Designing a minibinder for Clostridium perfringens acyl carrier protein

The target, acyl carrier protein: MFDKLKEIIADKLSVNEDEITMESTFIDDLGADSLDIVELIMALEEELEMEIPDEDAEGFKTVGDVVEYITEHTEK

The starting binder, 85 residues long: SPEAARQSAELAKLREVLRNGDLEYRRRFAGLGRGSPQFQAYPPFFRAYMLQMLRVGEQVEDAEEVDRRVAPIVARGQAEVARRQ

A model of the two together, with the target as the first chain:
Amino acid sequence: MFDKLKEIIADKLSVNEDEITMESTFIDDLGADSLDIVELIMALEEELEMEIPDEDAEGFKTVGDVVEYITEHTEK
Amino acid sequence: SPEAARQSAELAKLREVLRNGDLEYRRRFAGLGRGSPQFQAYPPFFRAYMLQMLRVGEQVEDAEEVDRRVAPIVARGQAEVARRQ
């Protein structure tokens, strides 16, 4: 799961997977702009076959935030 | 200025997003974008250009027509960004 998430993030933000940690912030550490964040969320929805409510997506500041969210919502 | 360069690049980037998406994609993108804290933090004048582009993308079915309508919005937005630095 975390490896798959790193793959998606690396592709969308054009960063090396090796640079990505649970503490990485999308904006400050990985260089994402606001459009990157929206595209990343949509890529996650498609790849993981899930819907992410807008209010939940607002809380995504770090990679760890996303990992925790996905883990909590994909326990099957 | 670095901020003007970022803003100019973001307008061009949104144009590419809208050009590459079908109607369903563009509508989901617009919904998420308008609600995002990052988008809300844009300067009001810049946010207005971004919102105008998003509205075109969610209302016009044909992506080619979207791009044709969005291109002049990008041009005007980039000129305004340059003027404000």

The site is mostly helical. The target's Leu35, Val38, Ile41 and Met42 form a hydrophobic patch, bordered by Ser34 and the acidic Asp33, Asp36, Glu39, Glu45 and Asp54. All structures and binding changes here are computed from predicted interfaces, not measured. Each design mutates the best binder so far, called the parent.

The binder's Tyr42, in a loop, hydrogen bonds to target Ser34. What does Y42E do?

Prediction: The design scores far below the parent, and the binder can no longer be placed reliably. Trading an aromatic ring for a negative charge probably sits badly beside this acidic surface.

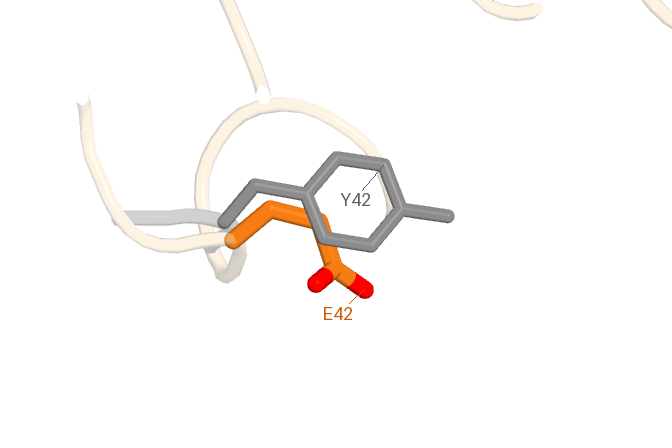
Y42E, with the old binder overlaid on the new pose: the old side chain is gray, the new one orange, and target residues, otherwise blue, are too distant to draw. Throughout, dashed lines are the polar contacts of just the one model drawn; the discussion ignores those that don't recur across predictions.

Binder Gly31, in helix 2, grazes target Asp54, while the binder's loop residue Ser36 has no steady partner. How do G31S and S36I fare together?

Prediction: The modelled interface improves greatly, and this design becomes the parent. Ser31 hydrogen bonds to Asp54, and Ile36 rests against target Ser34 and Val38. Either the polar bond or the added hydrophobic cover could be responsible, or both.

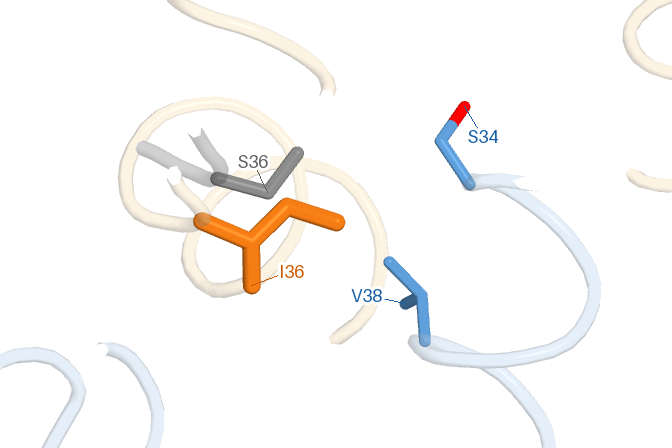
S36I with target Ser34 and Val38.

In binder helix 1, Glu10 lies near the like-charged target Asp33, while Lys13 forms salt bridges with target Asp33 and Asp36 and touches Leu35. What if E10R and K13E reverse both charges?

Prediction: This is a far poorer predicted binder, with no dependable pose. Putting an acid where lysine pairs with aspartates is the likelier culprit, though the mutations are not separated here.

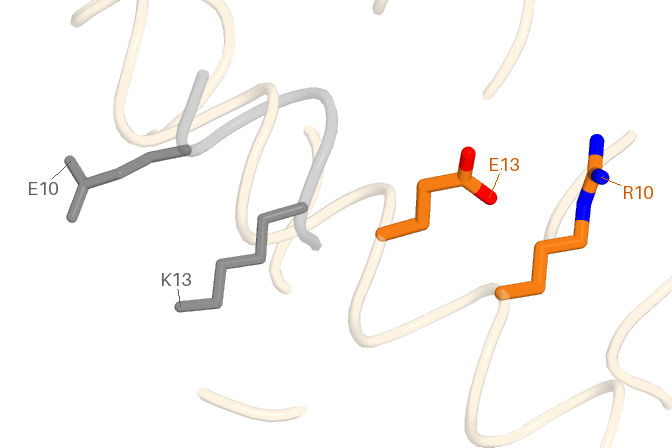
E10R and K13E, with the old binder overlaid on the new pose and no target residue in range.

Leu32, in binder helix 2, lies against target Val38, Ile41 and Asp54. What follows from L32R?

Prediction: The design scores level with the parent, which stays. Arg32 still touches Val38 and Ile41, forms salt bridges with target Glu45 and Asp54, and bonds to the backbone of target Ile52. The binder's Arg28 loses those same polar contacts, so one arginine apparently just displaces another.

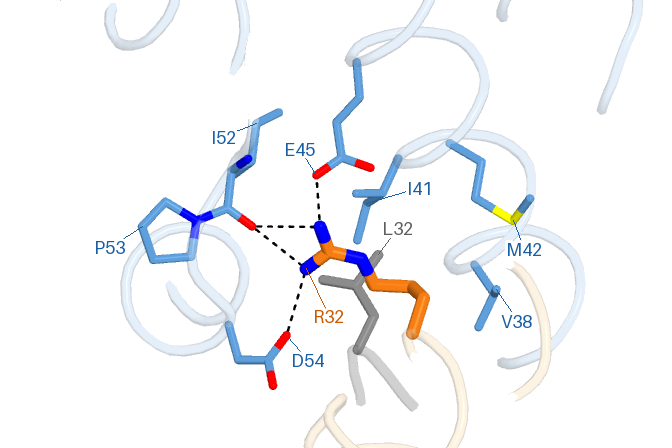
L32R with target Val38, Ile41, Glu45, Ile52 and Asp54.

On the same helix, Tyr25 hydrogen bonds to target Glu39 and leans on Met42. Where does Y25V land?

Prediction: It scores below the parent. Val25 scarcely reaches Met42, and the hydrogen bond is gone. Valine is probably too short to cover this part of the site.

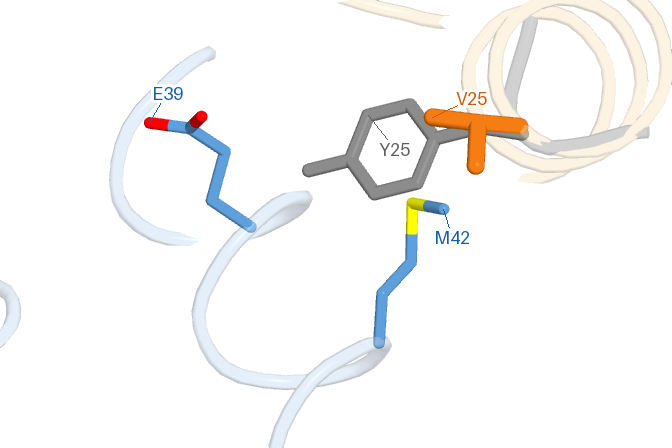
Y25V with target Glu39 and Met42.

Take binder Tyr25, on target Glu39 and Met42, together with binder Leu32, on target Val38, Ile41 and Asp54. What comes of Y25R with L32R?

Prediction: The pair is predicted to impair binding. Arg25 touches Met42 and pairs with target Glu39 and Glu46, but approaches the target's positive Lys12. Arg32 repeats its earlier contacts, while binder Arg28 leaves target Met42 and Ile52. Repulsion, competition and the missing ring may outweigh the new salt bridges.

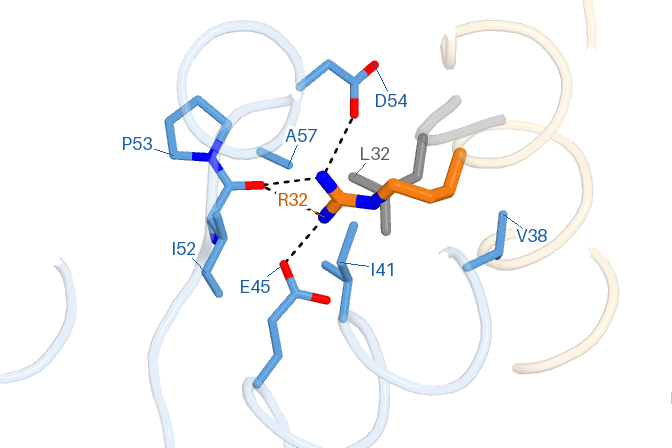
L32R in the double mutant, with target Val38, Ile41, Glu45, Ile52 and Asp54.

Gly35, at the end of binder helix 2, only brushes target Glu58. Does G35R change anything?

Prediction: The modelled interface is about as good as before, and glycine stays. Arg35 makes a salt bridge with target Asp54, but binder Arg28, Ser31 and Leu32 all lose that residue, with Arg28 turning to target Glu51. The gains and losses seem to cancel.

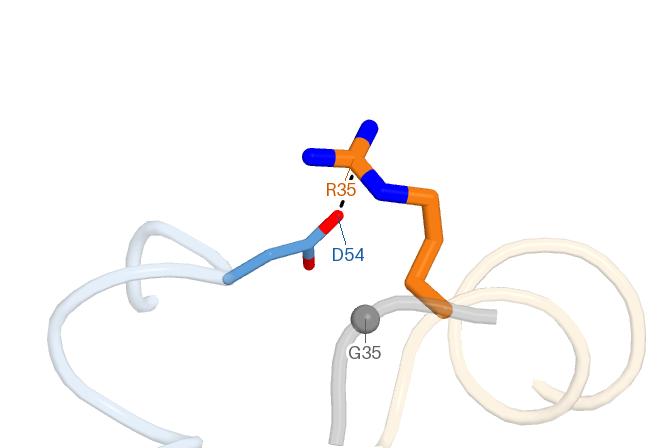
G35R with target Asp54.

Phe29, in binder helix 2, nestles among target Leu35, Val38, Glu39 and Met42. Gln38, in binder helix 3, meets target Ile27, Ser34 and Ile37. What happens with F29L and Q38M?

Prediction: The modelled interface deteriorates sharply, leaving the binder's placement uncertain. Leucine may underfill the hydrophobic patch, and methionine lacks glutamine's polar amide, but neither mutation can be blamed alone.

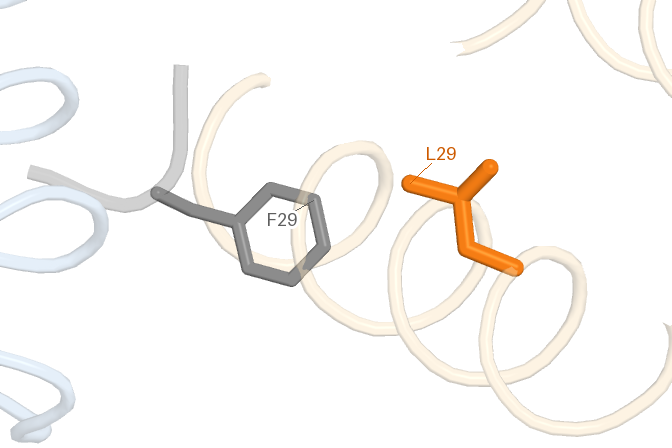
F29L, with the old binder overlaid on the new pose and no target residue near enough to draw.

Now consider binder Gln38 by itself, against target Ile27, Ser34 and Ile37. How does Q38I do?

Prediction: It is predicted to impair binding severely, and no convincing pose emerges. The parent's contacts do not explain why, since isoleucine would seem to suit those hydrophobic neighbors. Glutamine's shape or polarity may matter.

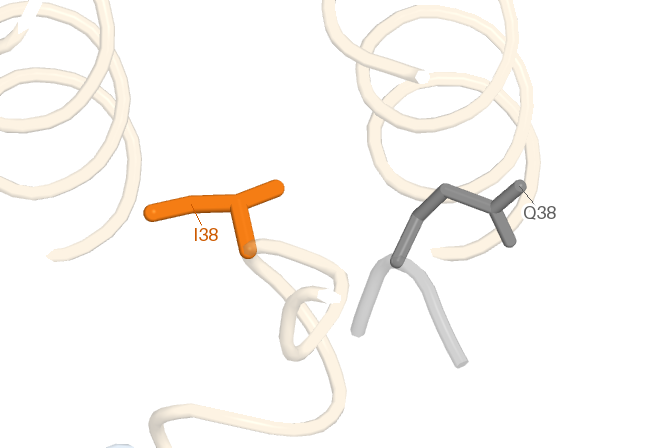
Q38I, with the old binder overlaid on the new pose and no target residue in range.

Arg28, in binder helix 2, touches target Met42, pairs with Glu45 and Asp54, and hydrogen bonds to the Ile52 backbone. What is the effect of R28N?

Prediction: The result is a much poorer predicted binder. Asn28 keeps only Met42, and binder Ser31 and Leu32 lose Asp54 as well. A short, neutral side chain presumably cannot replace arginine's reach and charge among these acids.

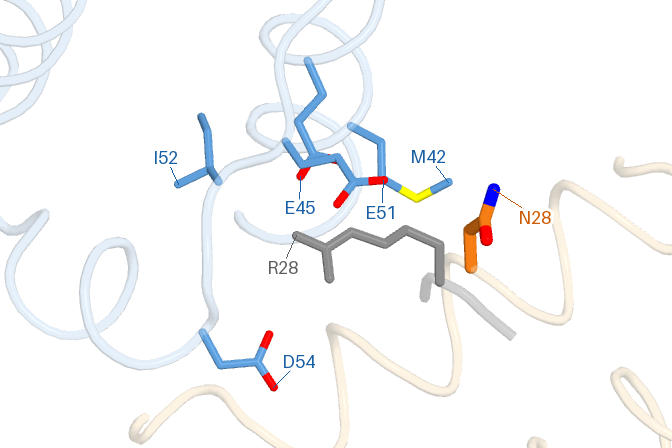
R28N with target Met42, Glu45, Glu51, Ile52 and Asp54.

Gly33, also in binder helix 2, makes glancing contact with target Val38. What about G33L?

Prediction: This design scores above the parent and replaces it. Leu33 settles against target Ser34, Leu35 and Val38, and binder Met50 also meets Leu35. Although some neighboring contacts slip, leucine probably buries hydrophobic surface that glycine leaves open.

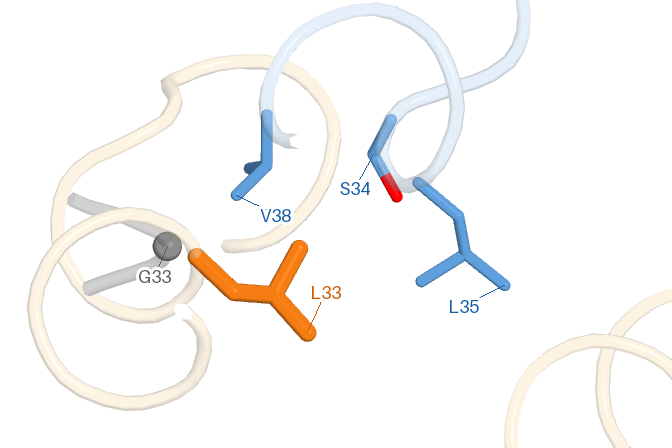
G33L with target Ser34, Leu35 and Val38.

In this parent, the binder's loop residue Tyr42 still hydrogen bonds to target Ser34. How does Y42L compare?

Prediction: Modelled binding is essentially unchanged, and tyrosine stays. Leu42 has no lasting target contact, while binder Gln38 picks up target Ser34 and Ile37. The hydrogen bond looks dispensable, suggesting that Y42E suffers from its charge or polarity.

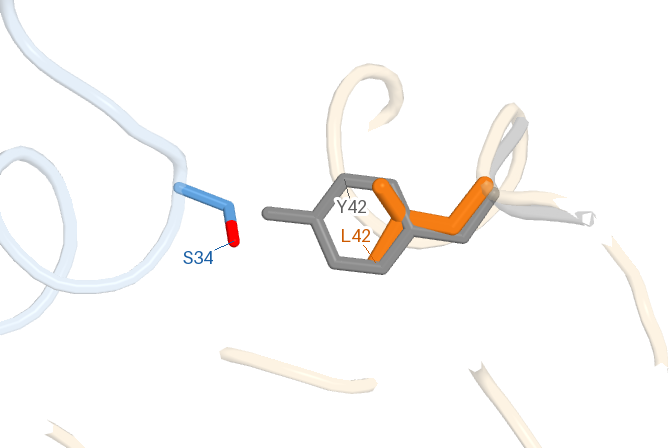
Y42L with target Ser34.

The binder's loop residue Ile36 now rests on target Val38. What does trimming it with I36V do?

Prediction: The design scores about even with the parent and is not carried forward. Val36 touches target Ser34 instead. Either branched hydrophobic residue seems to serve here.

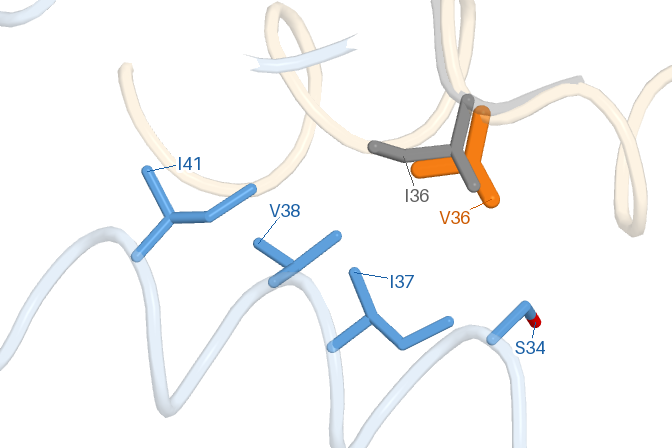
I36V with target Ser34, Ile37, Val38 and Ile41.

Glu10, in binder helix 1, lies against target Leu35 and the similarly charged Asp33. What should we expect from E10K?

Prediction: It is neither a better nor a poorer predicted binder, so the parent stands. Lys10 keeps Leu35 and gains a salt bridge with Asp33. The contacts do not explain the lack of benefit, though ion pairs exposed to water often contribute little.

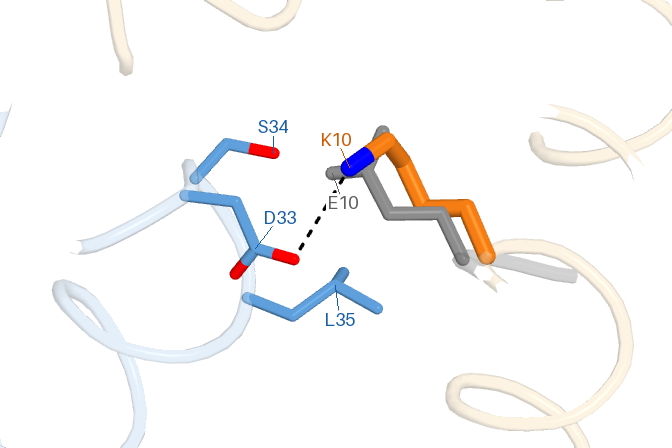
E10K with target Asp33, Ser34 and Leu35.

A turn along that helix, Lys13 pairs with target Asp33 and Asp36 and touches Leu35. How does K13W fare?

Prediction: The modelled interface deteriorates greatly. Trp13 keeps Leu35 but loses the salt bridges, and binder Arg6 pairing with Asp33 does not make up for it. As the design containing K13E also suggests, positive charge seems important here.

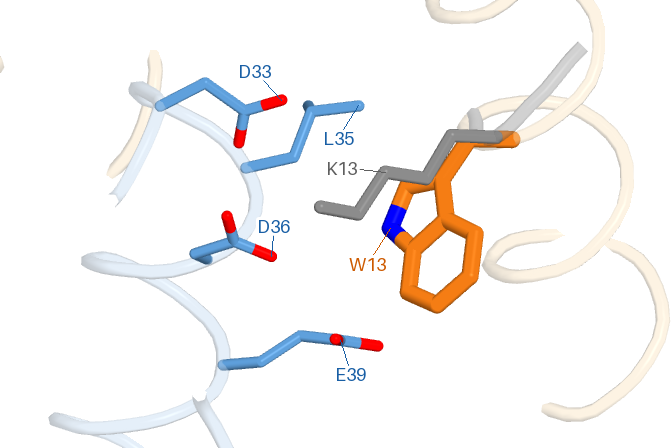
K13W with target Asp33, Leu35, Asp36 and Glu39.

In the current parent, Ser31 of binder helix 2 only skims target Asp54. What does S31H bring?

Prediction: The mutation is predicted to improve binding and is carried forward. His31 hydrogen bonds to Asp54, while binder Arg28 trades Asp54 for target Glu51. Histidine's longer reach may let the two side chains engage separate acids.

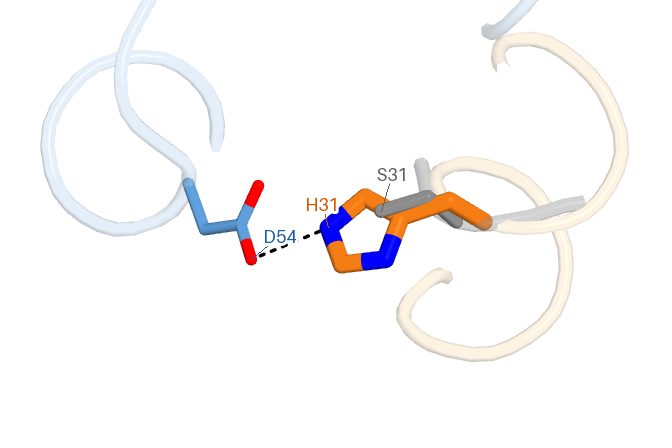
S31H with target Asp54.

With binder His31 in place, Tyr42 keeps its hydrogen bond from the binder's loop to target Ser34. What does Y42L do in this setting?

Prediction: The modelled interface holds steady, and the parent is retained. Leu42 again finds no regular partner, while binder Ile36 gains target Ile37. The tyrosine's bond once more appears to add little.

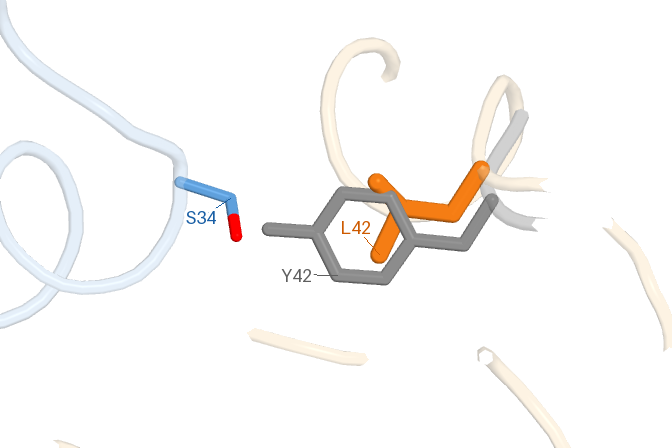
Y42L beside target Ser34.

The best design carries G31H (by way of serine), G33L and S36I, and is a far better predicted binder than the start. Its sequence is: SPEAARQSAELAKLREVLRNGDLEYRRRFAHLLRGIPQFQAYPPFFRAYMLQMLRVGEQVEDAEEVDRRVAPIVARGQAEVARRQ

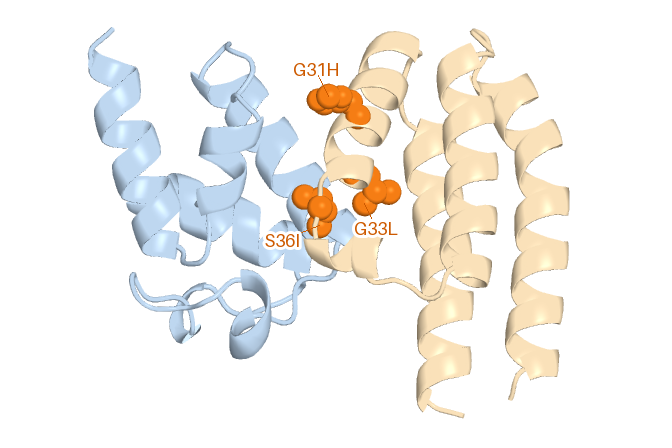
The final complex, with the target pale blue, the binder pale orange, and side chains that differ from the start as orange spheres.

So what does this target want? The predictions favor hydrophobic cover over its Leu35, Val38, Ile41 and Met42, supplied mainly by binder helix 2: Tyr25, Phe29, Leu32 and Leu33, with isoleucine or valine at loop position 36. Single mutations support tyrosine at 25 and leucine at 33, whereas the case for Phe29 rests on its contacts and a double mutant.

Around that patch, they favor side chains that reach the target's acids: binder Lys13 for Asp33 and Asp36, binder Arg28 for Glu45 and Glu51, and binder His31 for Asp54. The binder's Gln38 is also worth keeping, though the reason is unclear.

The predictions argue against removing positive charge at binder positions 13 or 28, shrinking 25, putting isoleucine at 38, or placing an acid at 42. Extra positive charge at 10, 32 or 35 brings no predicted gain. Before adding a salt bridge, check whether another binder residue already holds that partner.